# Tuning a nanobody against an IS4 family transposase

This site asks a binder to handle two kinds of chemistry at once. A helix offers a shallow patch of alanine and leucine, while the adjoining loop mixes hydrophobic side chains and backbone hydrogen-bonding groups with a run of positive charges.

The target was a bacterial IS4 family transposase, possibly a single domain of it: MEVLLGFLTSIAANLLRITYLNRTEPNCSADSILTPLQIKVLAAESLENKRKIQHKFNTIAWAIHEIARLGGYLEHRKNTPIGITVLWRGWLELISLCRGWELREKLEKNTYFKPT

The starting nanobody was: QVQLQESGGGLVQPGGSLRLSCAASGLTSSNAALGWFRQAPGKEREFVAMIFRSVDVADYADSVKGRFTISRDNGKNTVYLQMDSLKPEDTAVYYCAADESPRYNLGYEEDYDSWGQGTQVTVSS

Predicted structure:
């Protein structure tokens, strides 16, 4: 129970921090809150959508909007607020995608590459 | 001021390979995007490939996907374009470009701030 509660508390703390930084320092580097892998996965997901966005790559504003889109955020206008439920879902999706990426890399490193 | 210098162009037979290099100097943003464009005689300049400077994430035009690979060195100031299975249609001047403040997009040339002089690639029998 303590491990699960600590995990949920950590997610909540990260969400509160990213929403605070988006309000106060939206152009600050996303490196301040995201790991290099999280940024890489978000960048790859952004390119798959093929949509032009208004936020510069690797800023807090970029990160929160890309995480929200993973959670089902539908941007109708630039002034549409991001709900905490959507952001929570997006964060969980990002964690899942990063876990999959790590597993794939471990499998590739534990076997010799064989071109097809 | 960002300066870009392409190299590695030349004449090659169909089905052959070439590797282009682009040396960048004066880049100020670790978040810049580096890209390759090409322009065939009588045609508009078209997107070929791009890669983010700070992360190893790339995108390609459909016409080169599976044949071309963009990469960068460990210093993140040189970008490469490995071109395999070359076709006569790939004949063009290849330009390196940099976007210091990229947004998610398909690599429209108007988003790139800096351009190299170009290197000629000719695919002919």
């Amino acid at each position: 129970m303590e491990v699960l509660l600590g995990f949920l508390t950590s997610i909540a703390a990260n969400l509160l921090r990213i929403t605070y930084l988006n309000r106060t320092e939206p152009n600050c580097s996303a490196d301040s809150i995201l790991t290099p892998l999280q940024i890489k996965v978000l960048a790859a997901e952004s390119l798959e959508n093929k949509r032009k966005i208004q936020h510069k790559f690797n800023t807090i504003a970029w990160a929160i909007h890309e995480i929200a889109r993973l959670g089902g955020y539908l941007e109708h206008r630039k002034n549409t607020p991001i709900g905490i439920t959507v952001l929570w879902r997006g964060w969980l999706e990002l964690i899942s995608l990063c876990r999959g990426w790590e597993l794939r890399e471990k499998l590739e490193k534990n076997t010799y590459f064989k071109p097809t | 001021q960002v300066q870009l210098q392409e190299s590695g162009g030349g004449l090659v037979q169909p089905g052959g390979s070439l590797r282009l290099s682009c040396a960048a100097s004066g880049l100020t943003s670790s978040n810049a995007a580096l890209g390759w464009f090409r322009q065939a005689p009588g045609k508009e300049r078209e997107f070929v490939a791009m890669i983010f400077r700070s992360v190893d994430v790339a995108d390609y035009a459909d016409s080169v996907k599976g044949r071309f690979t963009i990469s960068r060195d460990n210093g993140k100031n040189t970008v490469y374009l490995q071109m395999d299975s070359l076709k006569p249609e790939d004949t063009a001047v290849y330009y390196c470009a940099a976007d210091e403040s990229p947004r998610y997009n398909l690599g429209y040339e108007e988003d790139y701030d800096s351009w190299g002089q170009g290197t000629q690639v000719t695919v002919s029998s």

All structures and binding changes here are computational predictions, not experimental observations. Numbering is sequential along each chain rather than by an antibody scheme.

Initially, the nanobody's CDR2 lay against the target helix around Ala43 and Leu47, while CDR3 followed the loop from Arg51 to Phe57. Each variant was built on the incumbent, the best design up to that point.

## S101T

Ser101 in CDR3 packed against the target's Lys56. With threonine there, predicted affinity was essentially unchanged, and the starting design stayed. Thr101 only grazed the lysine, while the binder's Met50 picked up target Leu47. The extra methyl apparently found little to do.

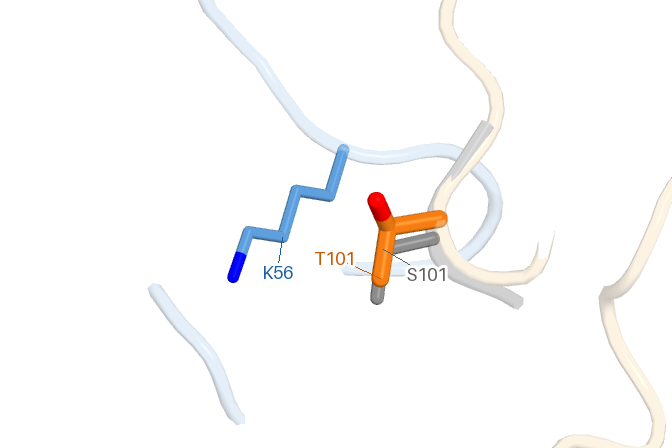
S101T beside target Lys56, with the old side chain in gray, the new one in orange and target residues in blue. Each close-up shows one of several predicted models, with close polar atoms joined by dashes; the text goes by what most predictions agree on, which may be fewer bonds.

## V55A

Val55 in CDR2 rested against the target's Lys40. The alanine variant scored far below the incumbent and could not be placed reliably on the target. Lysine has a long hydrocarbon stem, and valine's branched side chain may have covered it in a way a lone methyl could not.

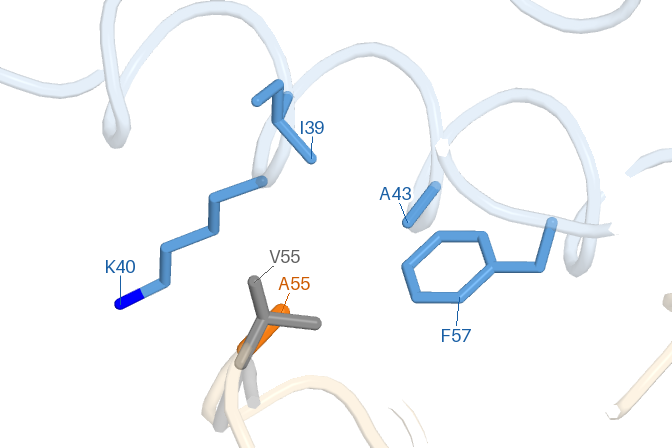
V55A with target Ile39, Lys40, Ala43 and Phe57.

## S101P

Here proline replaced the serine lying against target Lys56. This change was predicted to weaken binding. Pro101 still packed on the lysine, so the contacts did not explain the loss.

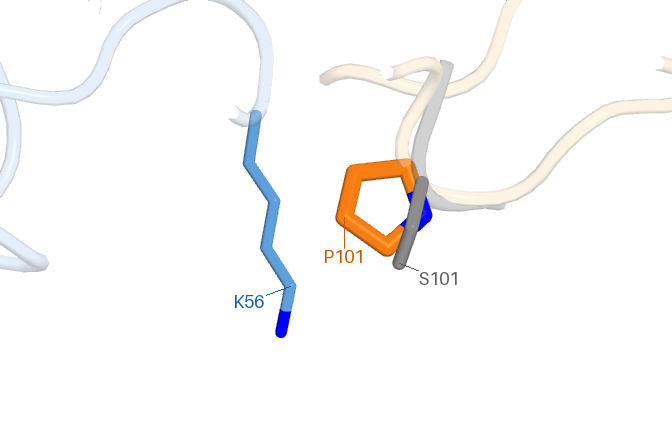
S101P next to target Lys56.

## Y104L

Tyr104 in CDR3 touched the target's Ser46, Leu47, Arg51, Lys52 and Ile53. Leucine scored about level with it and was not kept. Leu104 gave up Arg51 and Lys52 but reached Phe57 and Trp62. Elsewhere, binder Val55 gained target Phe57 and binder Phe52 lost target Ala43. This looked like an even trade, suggesting that the position did not need an aromatic ring.

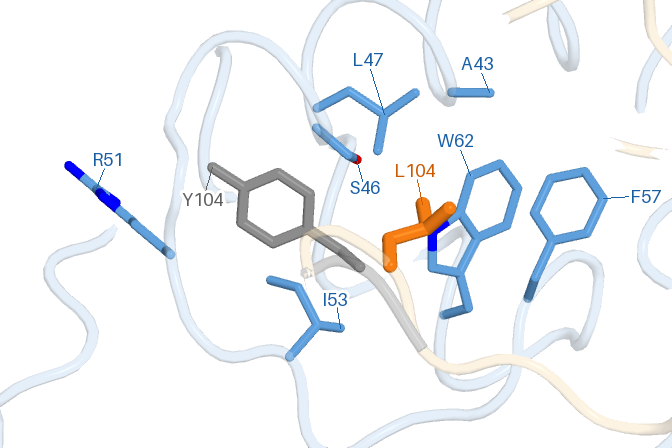
Y104L among target Ser46, Leu47, Arg51, Ile53, Phe57 and Trp62.

## A58L

The binder's Ala58, in CDR2, only brushed target Leu47. Leucine made a much poorer predicted binder, with no dependable pose. Since the alanine hardly met the target, the added bulk may have disturbed the nanobody's own structure.

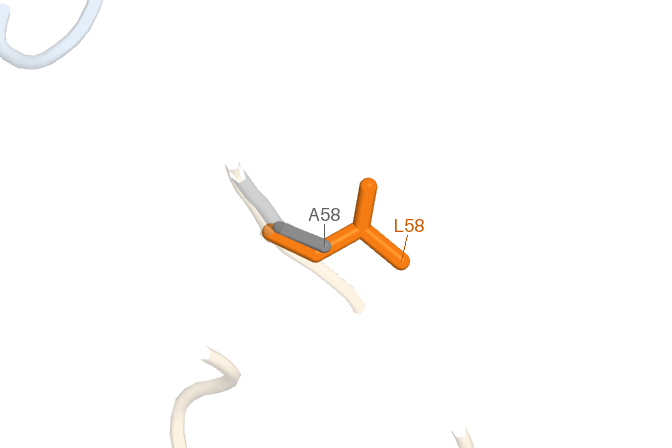
A58L, with no target residue near enough to be drawn.

## P102F

Pro102 in CDR3 packed on target Phe57 and made a backbone-to-backbone hydrogen bond with it. Predicted affinity was far lower with phenylalanine, and no convincing complex emerged. A large side chain plausibly fits badly where two backbones must approach so closely.

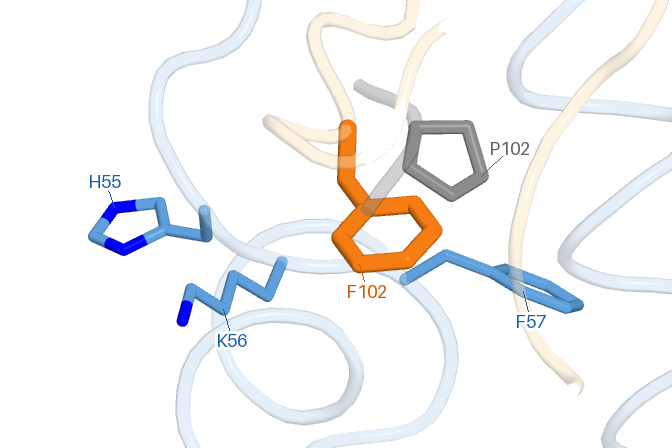
P102F near target His55, Lys56 and Phe57.

## F52W/P102Y

Phe52 in CDR2 packed on the target's Ala43, Leu47 and Phe57, and Pro102 held the backbone bond to Phe57. Enlarging both was predicted to weaken binding severely, leaving the pose uncertain. The tyrosine may have repeated phenylalanine's problem at 102, so tryptophan could not be judged separately.

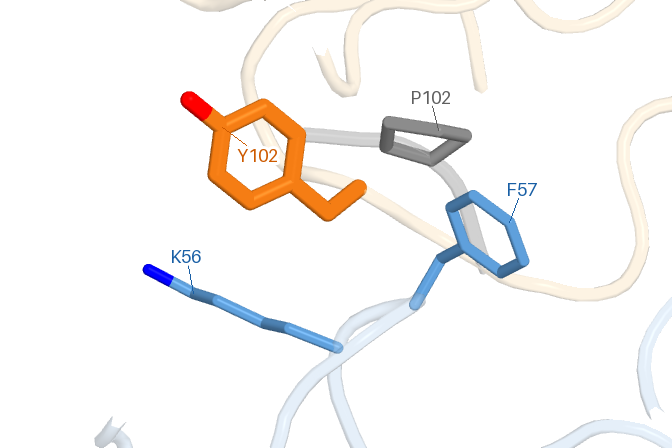
The P102Y change with target Lys56 and Phe57.

## V57P/P102E

The binder's Val57 covered Lys40, Ala43, Ala44 and Leu47 on the target helix, while Pro102 met the target's Phe57. This pair scored far below the incumbent and yielded no trustworthy pose. Proline could have distorted CDR2, or glutamate could have put a charge against a hydrophobic ring.

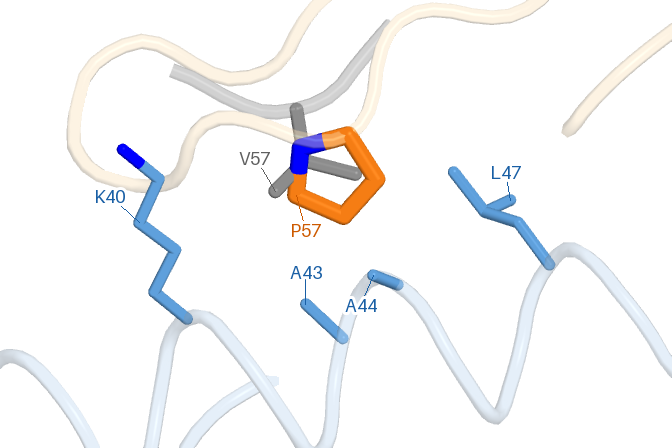
V57P, with the variant laid onto the earlier design's pose, near target Lys40, Ala43, Ala44 and Leu47.

## A58I/D111T

Binder Ala58 lightly touched target Leu47, and Asp111 in CDR3 had no consistent target contact. The double change gave a far poorer predicted binder whose placement was unresolved. Isoleucine echoed the leucine result at 58, although losing an acid near a basic target might also have mattered.

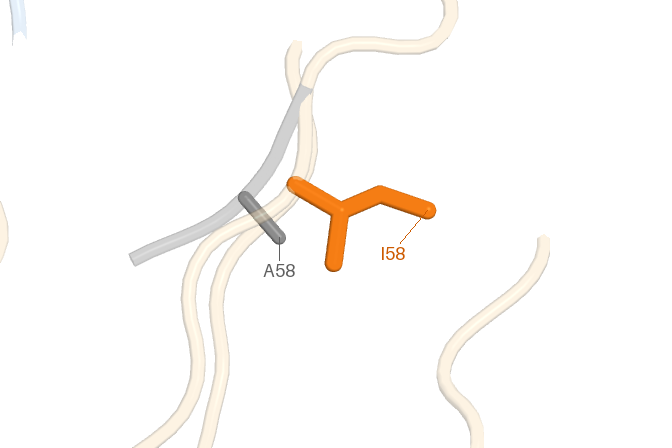
A58I, with no target residue close enough to show.

## Y104P

Proline now replaced the tyrosine that spanned target Ser46, Leu47 and Arg51 through Ile53. Predicted affinity was higher, and this variant became the incumbent.

Pro104 packed on target Ser46, Ile53, Phe57 and Trp62. The binder's Met50 and Asp59 gained contact with target Leu47, and Ser101 formed a backbone hydrogen bond to Lys56. Leucine had reached the same aromatic residues without a net benefit, so proline's advantage probably came from its compact shape or its restraint of CDR3.

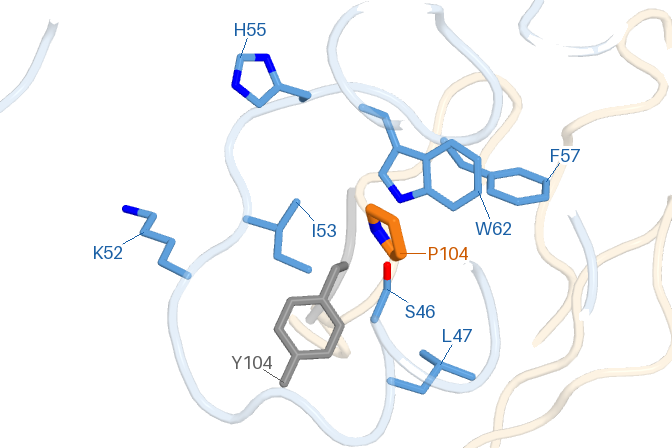
Y104P with target Ser46, Leu47, Ile53, Phe57 and Trp62.

## F52R/N105S

Binder Phe52 had been part of the hydrophobic contact with the target helix. Asn105 in CDR3 packed on target Ile53 and hydrogen-bonded to the backbone of Arg51 and Ile53. Together the changes scored far below the new incumbent, with no credible pose. Arginine likely suited a greasy patch on a basic target poorly, and serine may have been too short for asparagine's bonds. Either could have been responsible.

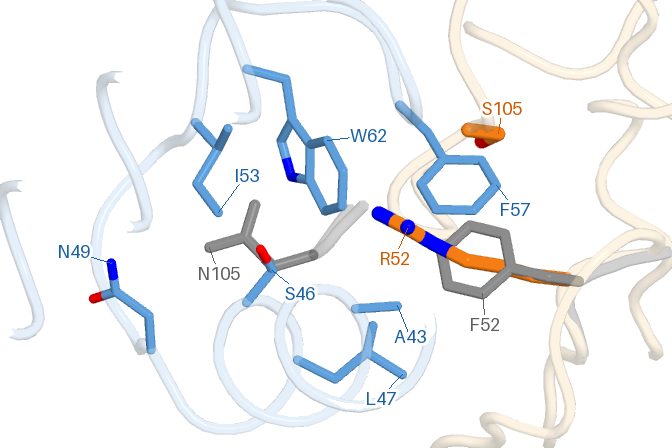
F52R/N105S, with the variant laid onto the earlier design's pose, near target Ala43, Leu47, Asn49, Ile53 and Phe57.

## S101L/P102A

In the incumbent, Ser101 packed on target Lys56 and made a backbone hydrogen bond to it, while Pro102 bonded to the Phe57 backbone. This variant was a poorer predicted binder.

Ala102 kept its backbone bond, consistent with a small residue fitting where larger ones had not. However, Leu101 lost the Lys56 bond and only skimmed the target, and Pro104 lost contact with Phe57. CDR3 may have loosened, though neither change was isolated.

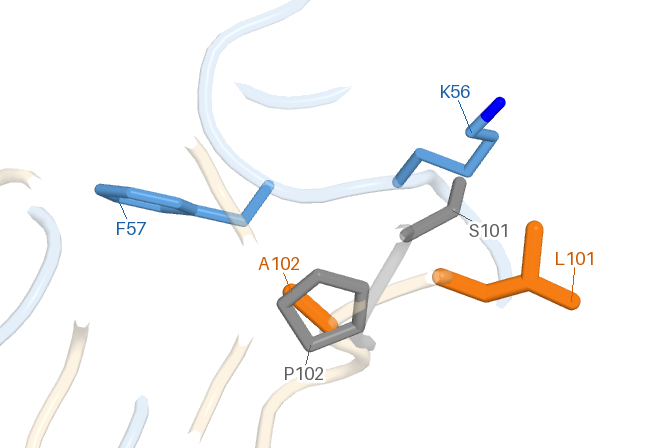
S101L/P102A beside target Lys56 and Phe57.

## S101P with Pro104

Proline again replaced Ser101, which this time had a backbone hydrogen bond to target Lys56 as well as packing on it. The change was predicted to weaken binding sharply.

Pro101 kept the packing but not the bond. Binder Arg103 lost target Gln54, and Pro104 lost Phe57. Arg103 also moved away from the like-charged Lys52, but any relief was apparently outweighed by poorer seating of the loop.

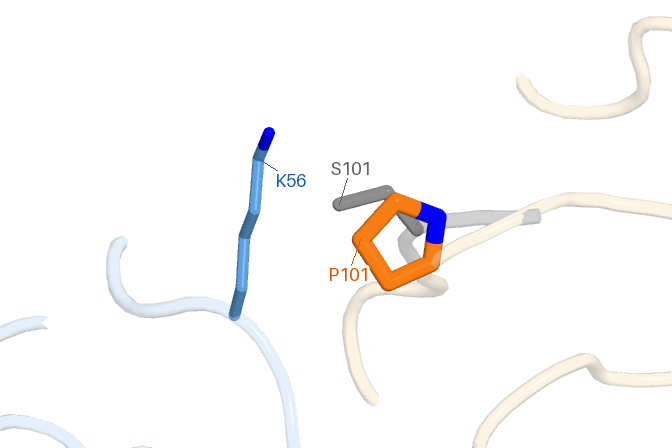
S101P in the Pro104 design, next to target Lys56.

## S101P/R103Y

This variant combined proline at 101, beside target Lys56, with tyrosine at 103. Arg103 had packed on target Ile53, Gln54 and Lys56, holding its positive charge near Lys52 and Lys56. The pair scored above the incumbent and replaced it.

Tyr103 packed on target Lys52, Gln54, His55 and Lys56, and Pro101 made the backbone bond to Lys56. Binder Leu106 gained Arg51 and Lys52. In CDR1, Asn31 traded target Asn58 for a hydrogen bond to the Phe57 backbone, while binder Met50 lost Leu47.

The previous variant differed only at 103, so tyrosine accounted for the turnaround. It likely removed repulsion while giving the lysine stems a broad ring to lie against. Whether Pro101 helped alongside it remained untested.

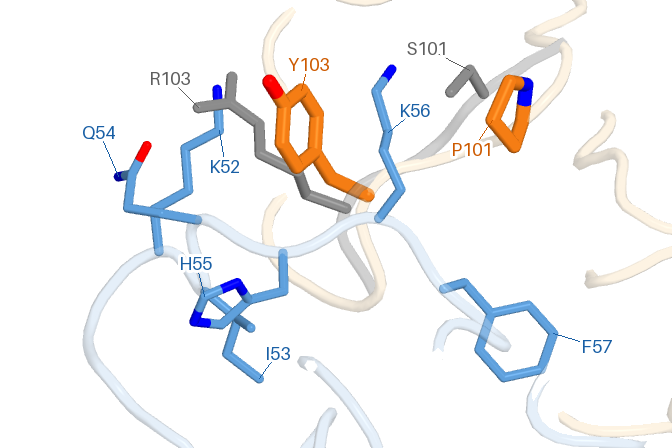
S101P/R103Y along the target loop from Lys52 to Phe57.

## Y103Q/P104L

Tyr103 lay along the target's basic loop, and Pro104 touched Ile53, Phe57 and Trp62. Replacing both made predicted affinity much lower, so the incumbent stood.

Gln103 made only glancing contacts, and Leu104 missed Trp62. Both backbone bonds from binder positions 101 and 102 disappeared, and a salt bridge from binder Asp59 to target Lys50 did not compensate. Neutrality at 103 seemed insufficient, though losing the ring could not be separated from losing the proline.

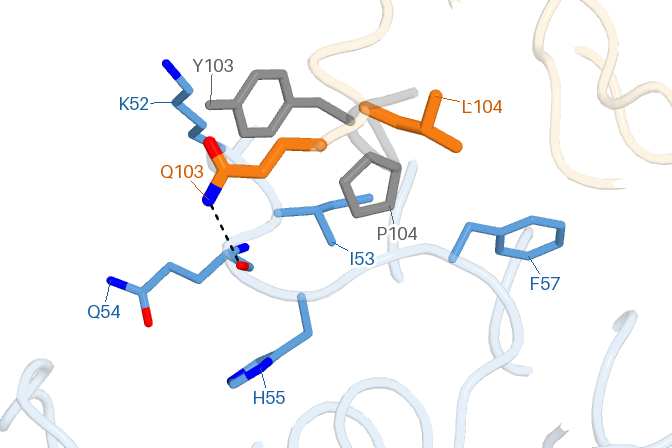
Y103Q/P104L, with the old binder laid onto the new pose, near target Lys52, Ile53, Gln54, His55 and Phe57.

## What this target wants from a binder

The best design carried S101P/R103Y/Y104P. It was a far better predicted binder than the start, with a confidently modelled interface.

Its sequence was: QVQLQESGGGLVQPGGSLRLSCAASGLTSSNAALGWFRQAPGKEREFVAMIFRSVDVADYADSVKGRFTISRDNGKNTVYLQMDSLKPEDTAVYYCAADEPPYPNLGYEEDYDSWGQGTQVTVSS

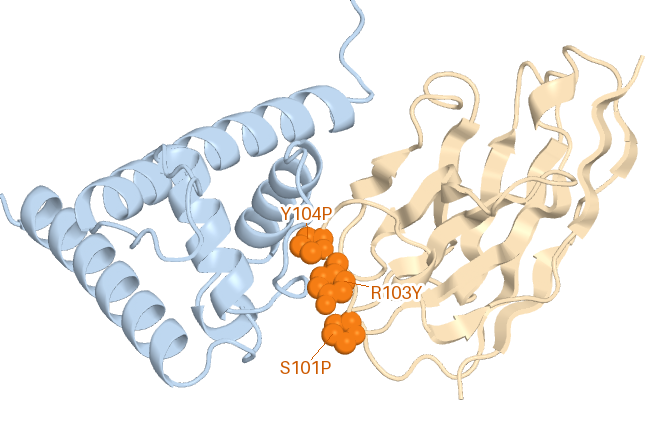
The whole final complex, with the target in pale blue, the binder in pale orange and side chains that differ from the start as orange spheres.

On the target helix, the predictions favor hydrophobic cover from the binder's Phe52, Val55 and Val57, with position 58 kept small. Along the target loop, they favor an uncharged aromatic at binder position 103 against the lysines, and a compact proline at 104 against Ile53, Phe57 and Trp62.

They also favor preserving backbone hydrogen bonds, from Pro102 and Asn31 to target Phe57, from position 101 to Lys56, and from Asn105 to Asn49, Arg51 and Ile53. In the final model, binder Leu106 and Tyr108 added packing on target Lys52, and Asp111 formed a salt bridge with it.

The predictions argue against shrinking Val55, adding bulk at 58 or 102, and placing positive charge beside the basic loop. Proline at 101 was favorable only in combination with Tyr103, so it should be judged together with its neighbors.